# Side-chain changes at the interface of a designed nanobody

The target was the calcium/calmodulin-dependent protein kinase II association domain from Pseudomonadota.

Target sequence: MKRNLAERAQQLQGPRYRGARSTLVNWTEAVAAGQIEGILKLYAPDAVLVPTLSNEIVFSEDDRRRYFEFFLSDGVPSCEIKRDEVRIDQQNSTVLIGGIYCFVFPRKSGVEKVPARFLFTFEEFGTRWLITGHHSSRCV

Starting nanobody, numbered sequentially rather than by an antibody scheme: QVQLVESGGGLVQPRGSLRLSCAASGFDLSDYTVSWYRQAPGKEREMVSTISVIIDSTNYSDSVKGRFTISRDNAKNTVYLHMNSLKPEDTAVYYCNARDYRSNPWGQGTQVTVSS

Structure prediction before any mutation:
């Protein structure tokens, strides 16, 4: 392994991590607000989405729009990050965050929780960090 | 090849019951919102019931509420319509429809006839 724990701790305090983490947090907030445009703005134009609710790869903005419209069509969930791990590639200015989030859907008598595994990649575009890859699958 | 196959239709007496099945092949029905529609002779196709993706939220037309129940069995890749207290007005061809963000396949339909 080329990185040691001290270098990793420093990277987790740096602007790459903060930028990618901010975009991830903004993503969870946009989902919880049901804001389709707010979600779409966080993806790079050529981002690749491999989502839970499709056997297809989603990589155009129009298809991402249709996907999230479909995903949110039966209620707007909150999204809670349960745990995650981060990989930072400083040389190529790329951040990967993988983990477990939980979607909490309102129901007539309480809530329904849908835990899922995620993997996001982020890259810096000018002053913004955008999602360039996103995989999501339900937990077993 | 994406296919939906309905079954379980037939002739039934008023106040009787039937269970319709919609079995999917070539795709995972758990990723789809599934609806039953029906079309009586000379009438437009109308929605009967829907079971949504993710949390299986259900919706029913007013004409069938309390009498029909939609359910999903992901292990069998099948959606059911339990029809109770059937009336002659329920006579129609019943169609299964699945929808995700890109596709909207339909079944061929199954005939339900409620004798008077």
């Amino acid at each position: 392994m080329k990185r040691n724990l001290a270098e990793r701790a420093q990277q987790l305090q740096g602007p790459r991590y903060r930028g990618a983490r901010s975009t991830l947090v903004n993503w969870t907030e946009a989902v919880a607000a049901g804001q389709i445009e707010g979600i779409l703005k966080l993806y790079a134009p050529d981002a690749v989405l491999v989502p839970t609710l499709s056997n297809e790869i989603v990589f155009s903005e129009d298809d991402r729009r249709r996907y999230f419209e479909f995903f949110l069509s039966d209620g707007v969930p909150s999204c809670e990050i349960k745990r995650d791990e981060v990989r930072i590639d400083q040389q190529n200015s790329t951040v990967l965050i993988g983990g477990i989030y939980c979607f909490v859907f309102p129901r007539k008598s309480g809530v329904e929780k849908v835990p899922a595994r995620f993997l996001f990649t982020f890259e810096e575009f000018g002053t913004r960090w955008l999602i360039t890859g996103h995989h999501s699958s339900r937990c077993v | 090849q994406v296919q939906l196959v309905e079954s379980g239709g037939g002739l039934v007496q008023p106040r009787g019951s039937l269970r319709l099945s919609c079995a999917a092949s070539g795709f995972d029905l758990s990723d789809y919102t599934v609806s039953w529609y029906r079309q009586a002779p000379g009438k437009e196709r109308e929605m009967v019931s829907t079971i949504s993706v993710i949390i299986d939220s259900t919706n029913y037309s007013d004409s069938v509420k309390g009498r029909f129940t939609i359910s999903r069995d992901n292990a069998k890749n099948t959606v059911y319509l339990h029809m109770n207290s059937l009336k002659p007005e329920d006579t129609a061809v019943y169609y299964c429809n699945a929808r995700d963000y890109r596709s909207n396949p339909w079944g061929q339909g199954t005939q339900v006839t409620v004798s008077s």

Every structure and binding effect described here was predicted by computation, not measured.

## CDR3 and the neighbouring loops

Introduced into the starting design, I55T+D100N+Y101W produced a predicted gain in binding. In CDR3, W101 kept the tyrosine's packing against target S54, V58, D63, R66, Y67 and F70 and added a hydrogen bond to S54, while N100 stayed against target F70 without the aspartate's charge. In CDR2, T55 retained the isoleucine's contacts with target F105 and E112, lost R107, and hydrogen-bonded to E112.

Elsewhere, binder D28 and D31 gained hydrogen bonds to target N55, while binder S52 and V53 lost their packing on target D74 and L53, respectively. The added polar contacts may have helped, but no single change could be credited. All three were carried forward in the reference, the best design so far, on which each trial was built and against which it was judged.

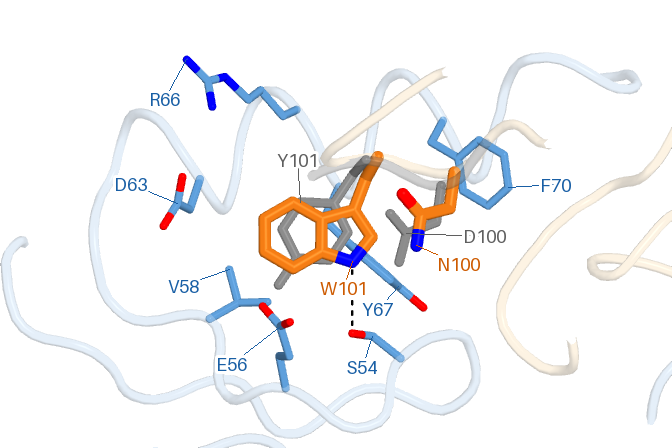
Y101W+D100N near target S54, R66, Y67 and F70, with old side chains in gray, new ones in orange and target residues in blue. These views use one predicted model apiece and draw its polar contacts as dashes; the text counts only contacts that most of the models share.

## CDR1 and CDR2 at target N55 and D74

Our calculations indicated that D28T was neutral toward complex formation. The CDR1 aspartate had hydrogen-bonded to target N55, which threonine only grazed, and binder R102 gained a salt bridge to target D63. The lost bond may have been worth little, or been offset. The reference kept D28.

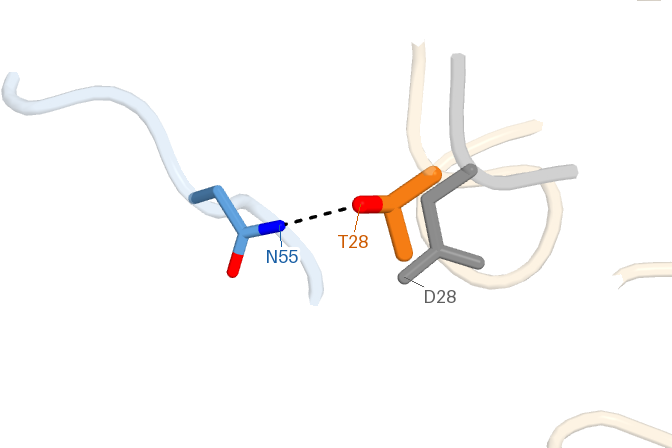
D28T beside target N55.

S52L appeared strongly detrimental to predicted binding and was discarded. The CDR2 serine had made only marginal contact with target D74, and the leucine variant could not be placed reliably on the target. A lack of room for the larger side chain was plausible, but there were no new contacts to confirm it.

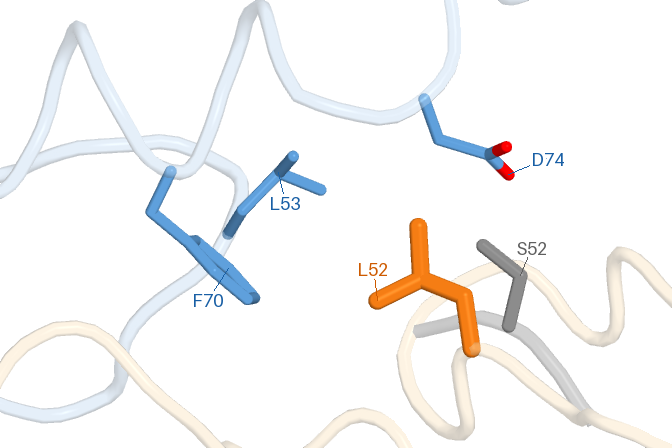
S52L with target L53, F70 and D74.

## Around target E112, R138, F70 and D74

For T55N+D56Q+R99Y, the computed verdict was weaker binding. Binder N55 hydrogen-bonded to target E112 and R138 but gave up the threonine's packing on F105. Neutral Q56 made no stable contact where aspartate had formed a salt bridge to target R138, and Y99 lay against target F70 as arginine had. Binder D28 also lost its bond to target N55, and binder I54 its contact with F70. Losing the charge pair was a likely cost, though not an isolated one, and none of the changes was kept.

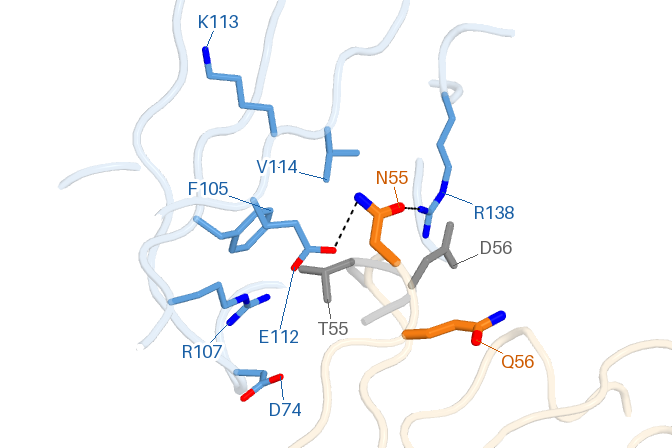
T55N+D56Q among target F105, R107, E112 and R138.

Once R99F was in the sequence, predicted affinity was lower. The CDR3 arginine had rested on target F70, whereas phenylalanine yielded no dependable model of the complex. An aromatic neighbour was apparently not enough to make a ring suitable here, and R99 stayed.

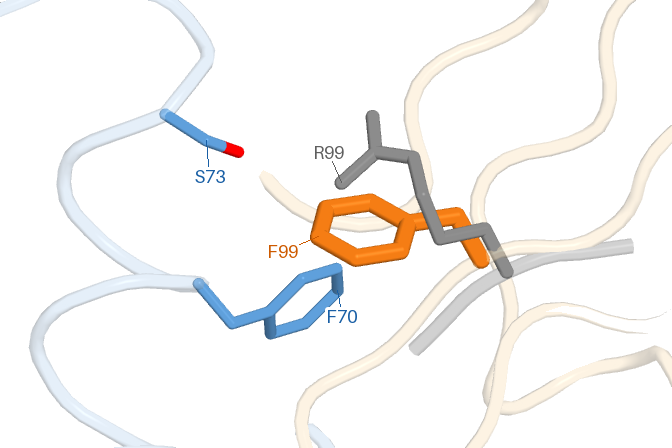
R99F near target F70 and S73.

The modelled outcome of S52A for engagement of the target was a loss. Alanine packed against target D74, which serine had scarcely reached, but binder D28 lost its hydrogen bond to target N55, binder D31 its bond to that residue's backbone, and binder I54 its contact with target F70. Since both a small and a large nonpolar replacement fared worse, the hydroxyl may have mattered as well as size. Serine was retained.

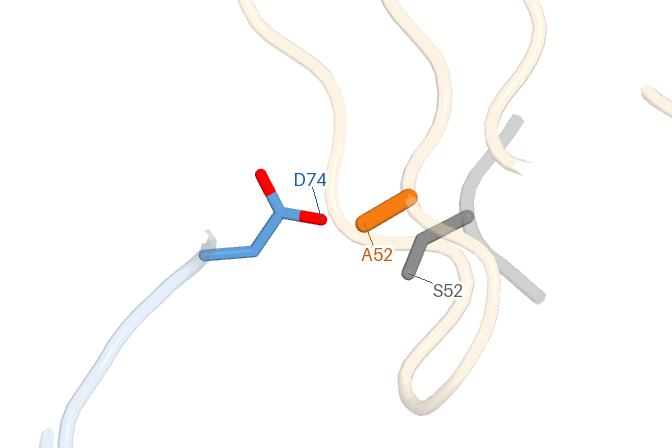
S52A beside target D74.

## The target surface from S54 to F70

Introduced into the reference, D28I+S57M+W101S produced a large predicted loss in binding and was set aside. No credible bound arrangement emerged. The changes removed the side chains through which binder D28 and S57 had hydrogen-bonded to target N55 and E112, along with the indole that had spanned the target's S54 loop and the helix bearing Y67 and F70. Serine could hardly cover that surface, making W101S a likely contributor, although it was not tested alone.

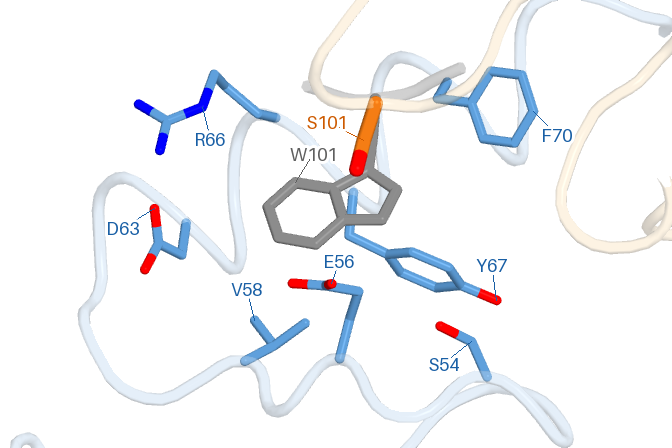
W101S with target S54, V58, D63, R66, Y67 and F70.

The calculations showed R102I to be neutral toward complex formation. Isoleucine preserved the CDR3 arginine's packing on target E56 but not its salt bridge, and binder W101 gained contact with E56. The charge pair therefore seemed replaceable by packing. The reference was unchanged.

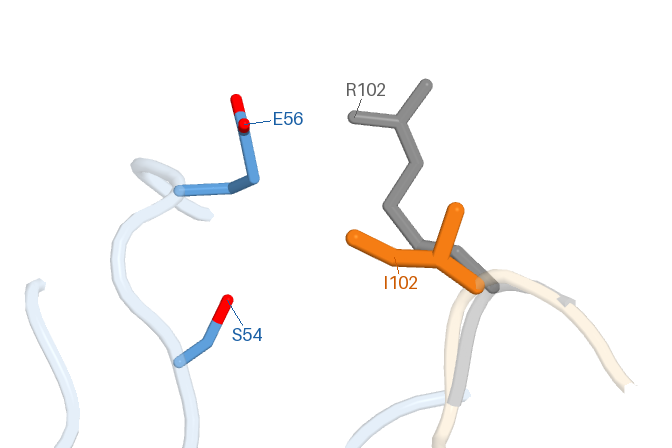
R102I near target S54 and E56.

N100K appeared highly detrimental to computed binding. Asparagine had sat against target F70, and the lysine variant gave no trustworthy complex. A long, charged side chain may have been hard to accommodate where the shorter aspartate and asparagine had both fitted. N100 remained.

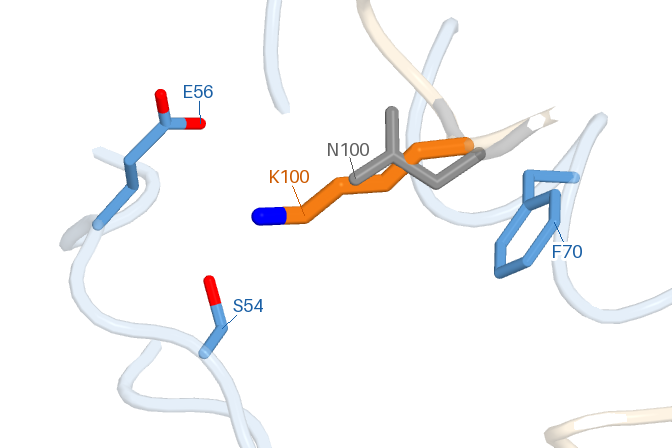
N100K with target S54, E56 and F70.

The verdict on V53T was that predicted binding worsened, so valine stayed. Both residues packed on target F70 and formed a backbone hydrogen bond to target R138, so the contacts did not explain the loss. Threonine resembles valine in shape, and placing its hydroxyl in nonpolar surroundings may have carried a desolvation cost at this CDR2 position.

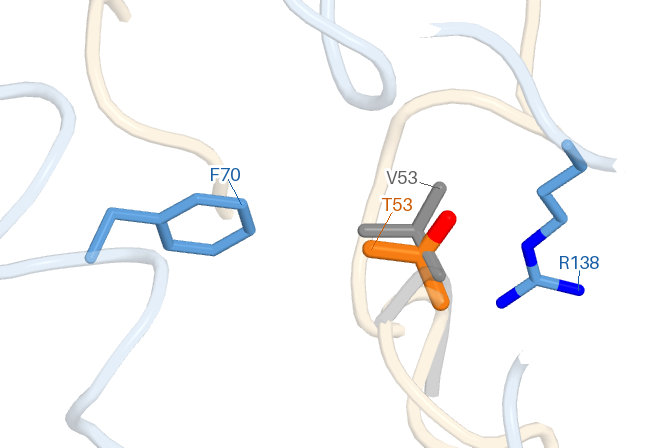
V53T with target F70 and R138.

With N100W in the sequence, affinity was expected to be much lower, and the change was dropped. Where asparagine had contacted target F70, tryptophan left the binding geometry unresolved. Lysine and tryptophan differ chemically but are both larger than asparagine, which suggested limited space at this position.

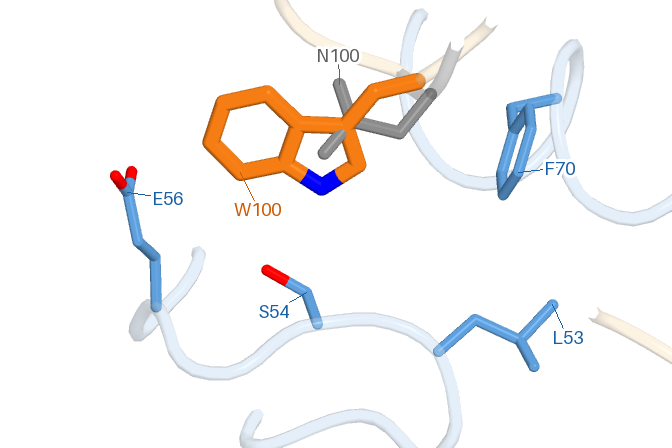
N100W among target L53, S54, E56 and F70.

## CDR1 and the target loop from T52 to N55

The predicted outcome of D28P was essentially no change in engagement, and it was not adopted. Proline lost the aspartate's hydrogen bond and merely brushed target N55, while binder R102 gained a salt bridge to target D63, as it had with D28T. Even a conformationally restricted residue seemed tolerable here.

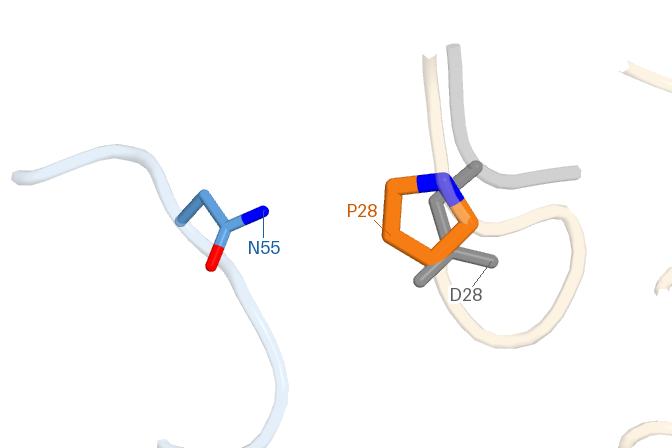
D28P beside target N55.

Placed in the reference, D28E produced no net change in modelled binding. Glutamate conserved the charge but hardly met target N55, and binder I54 lost its packing on target L53 and a backbone hydrogen bond to R138. D28 stayed, although the threonine, proline and glutamate variants together implied that its hydrogen bond was dispensable.

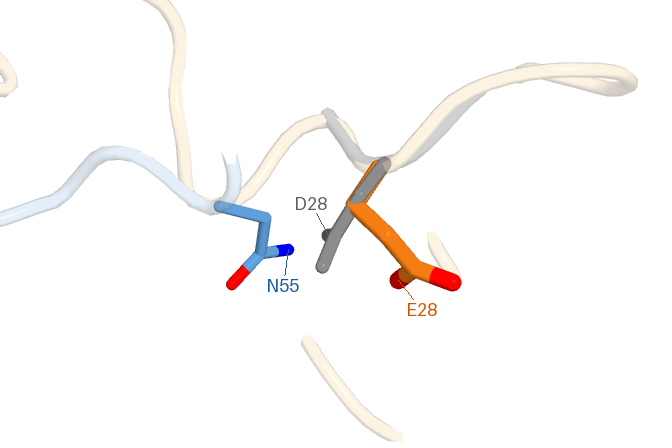
D28E beside target N55.

Our calculations indicated that D31I strongly favored complex formation. Aspartate had packed on target S54 and N55 and hydrogen-bonded to N55, including its backbone. Isoleucine gave up those bonds, kept the packing and extended it to target L53. Binder V53 also regained L53, while binder I54 packed against target D74 and binder T55 hydrogen-bonded to it.

Covering a leucine with nonpolar side chains probably outweighed the lost bonds, particularly as aspartate is costly to remove from water, and the adjustments in CDR2 may have contributed. This variant became the reference.

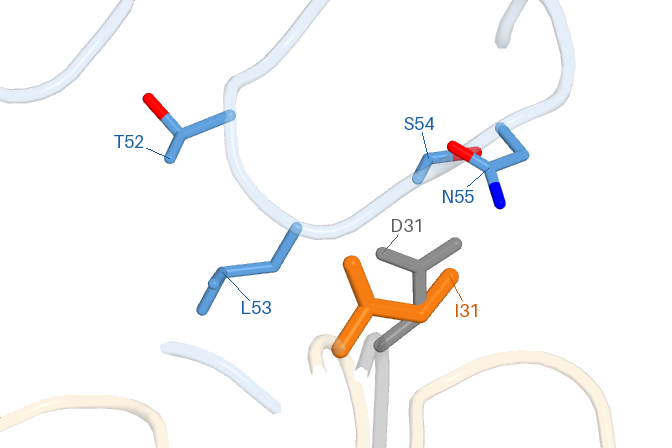
D31I along target T52, L53, S54 and N55.

## CDR2 and CDR3 around target F70 to D74

D28G+S52L+S57T appeared severely detrimental to predicted binding and was not kept. Binder D28 and S52 had hydrogen-bonded to target N55 and D74, respectively, and neither replacement held a persistent contact. T57 packed on target R107 and E112 and hydrogen-bonded to E112, where serine had only skirted D74 and R107. However, binder V53 lost target L53 and F70, and binder I54 lost L53. The earlier result for S52L alone made it the leading suspect, perhaps through displacement of these hydrophobic neighbours.

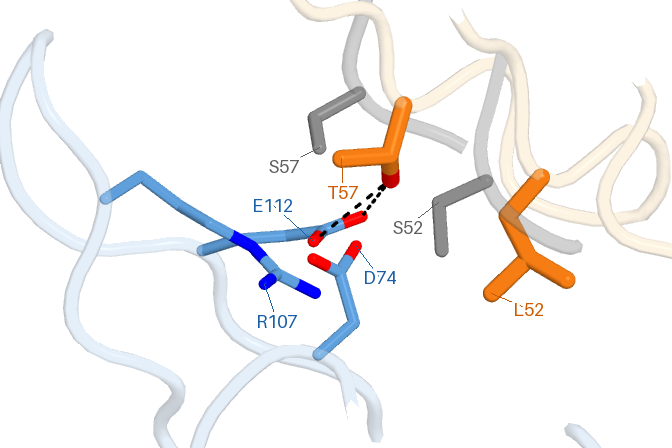
S52L+S57T with target D74, R107 and E112.

For R99K, the computed verdict was that binding held steady. Arginine had packed on target F70 and hydrogen-bonded to S73, whereas lysine made only glancing contact with F70. Set beside R99F, this suggested that a flexible, positively charged side chain mattered more than those particular contacts. Arginine was retained.

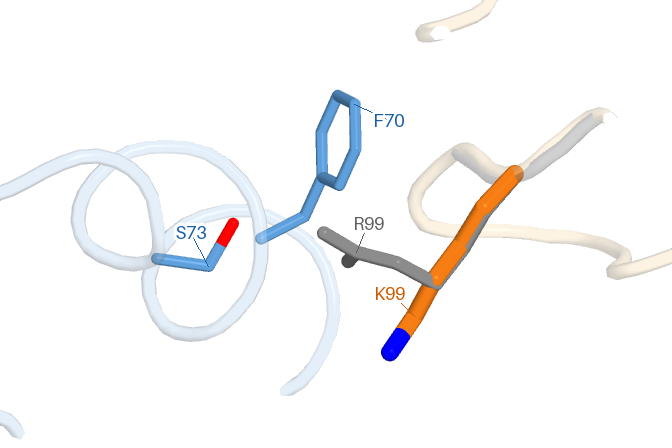
R99K near target F70 and S73.

## The interface as a whole

The best design carried D31I+I55T+D100N+Y101W. It was predicted to bind far better than the starting nanobody, and its interface was modelled with confidence.

Final sequence: QVQLVESGGGLVQPRGSLRLSCAASGFDLSIYTVSWYRQAPGKEREMVSTISVITDSTNYSDSVKGRFTISRDNAKNTVYLHMNSLKPEDTAVYYCNARNWRSNPWGQGTQVTVSS

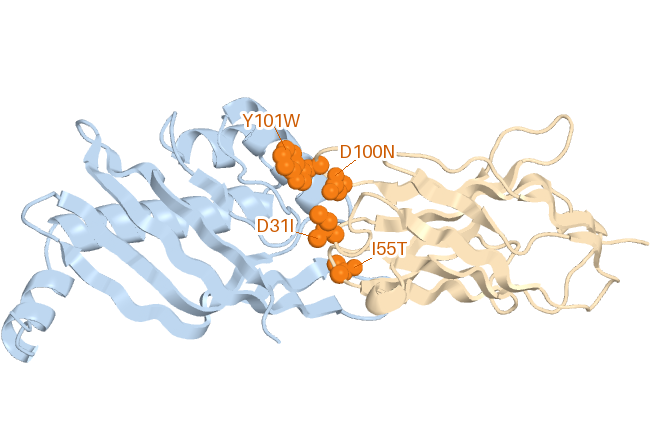
The whole final complex, with the target in pale blue, the binder in pale orange and the side chains that differ from the start as orange spheres.

The predictions favored nonpolar coverage of target L53 and F70. Binder I31, V53 and I54 converged on L53, and V53 and I54 also met F70, with I54 extending to F71 and F105. Single changes supported isoleucine over aspartate at binder position 31 and valine over threonine at 53. In CDR3, the models favored a compact residue such as asparagine at 100 beside a broad aromatic at 101, although the evidence for tryptophan came only from combined changes.

Around this core, the favored design placed small polar side chains, S52 and T55, against target D74, and acidic D56 against target R138, though positions 55 and 56 were never changed alone. Binder position 99 accepted arginine or lysine, while 28 and 102 tolerated substitution without benefit. The predictions argued against nonpolar replacements at 52, phenylalanine at 99, large residues at 100 and, less directly, removing the charge at 56 or the aromatic surface at 101.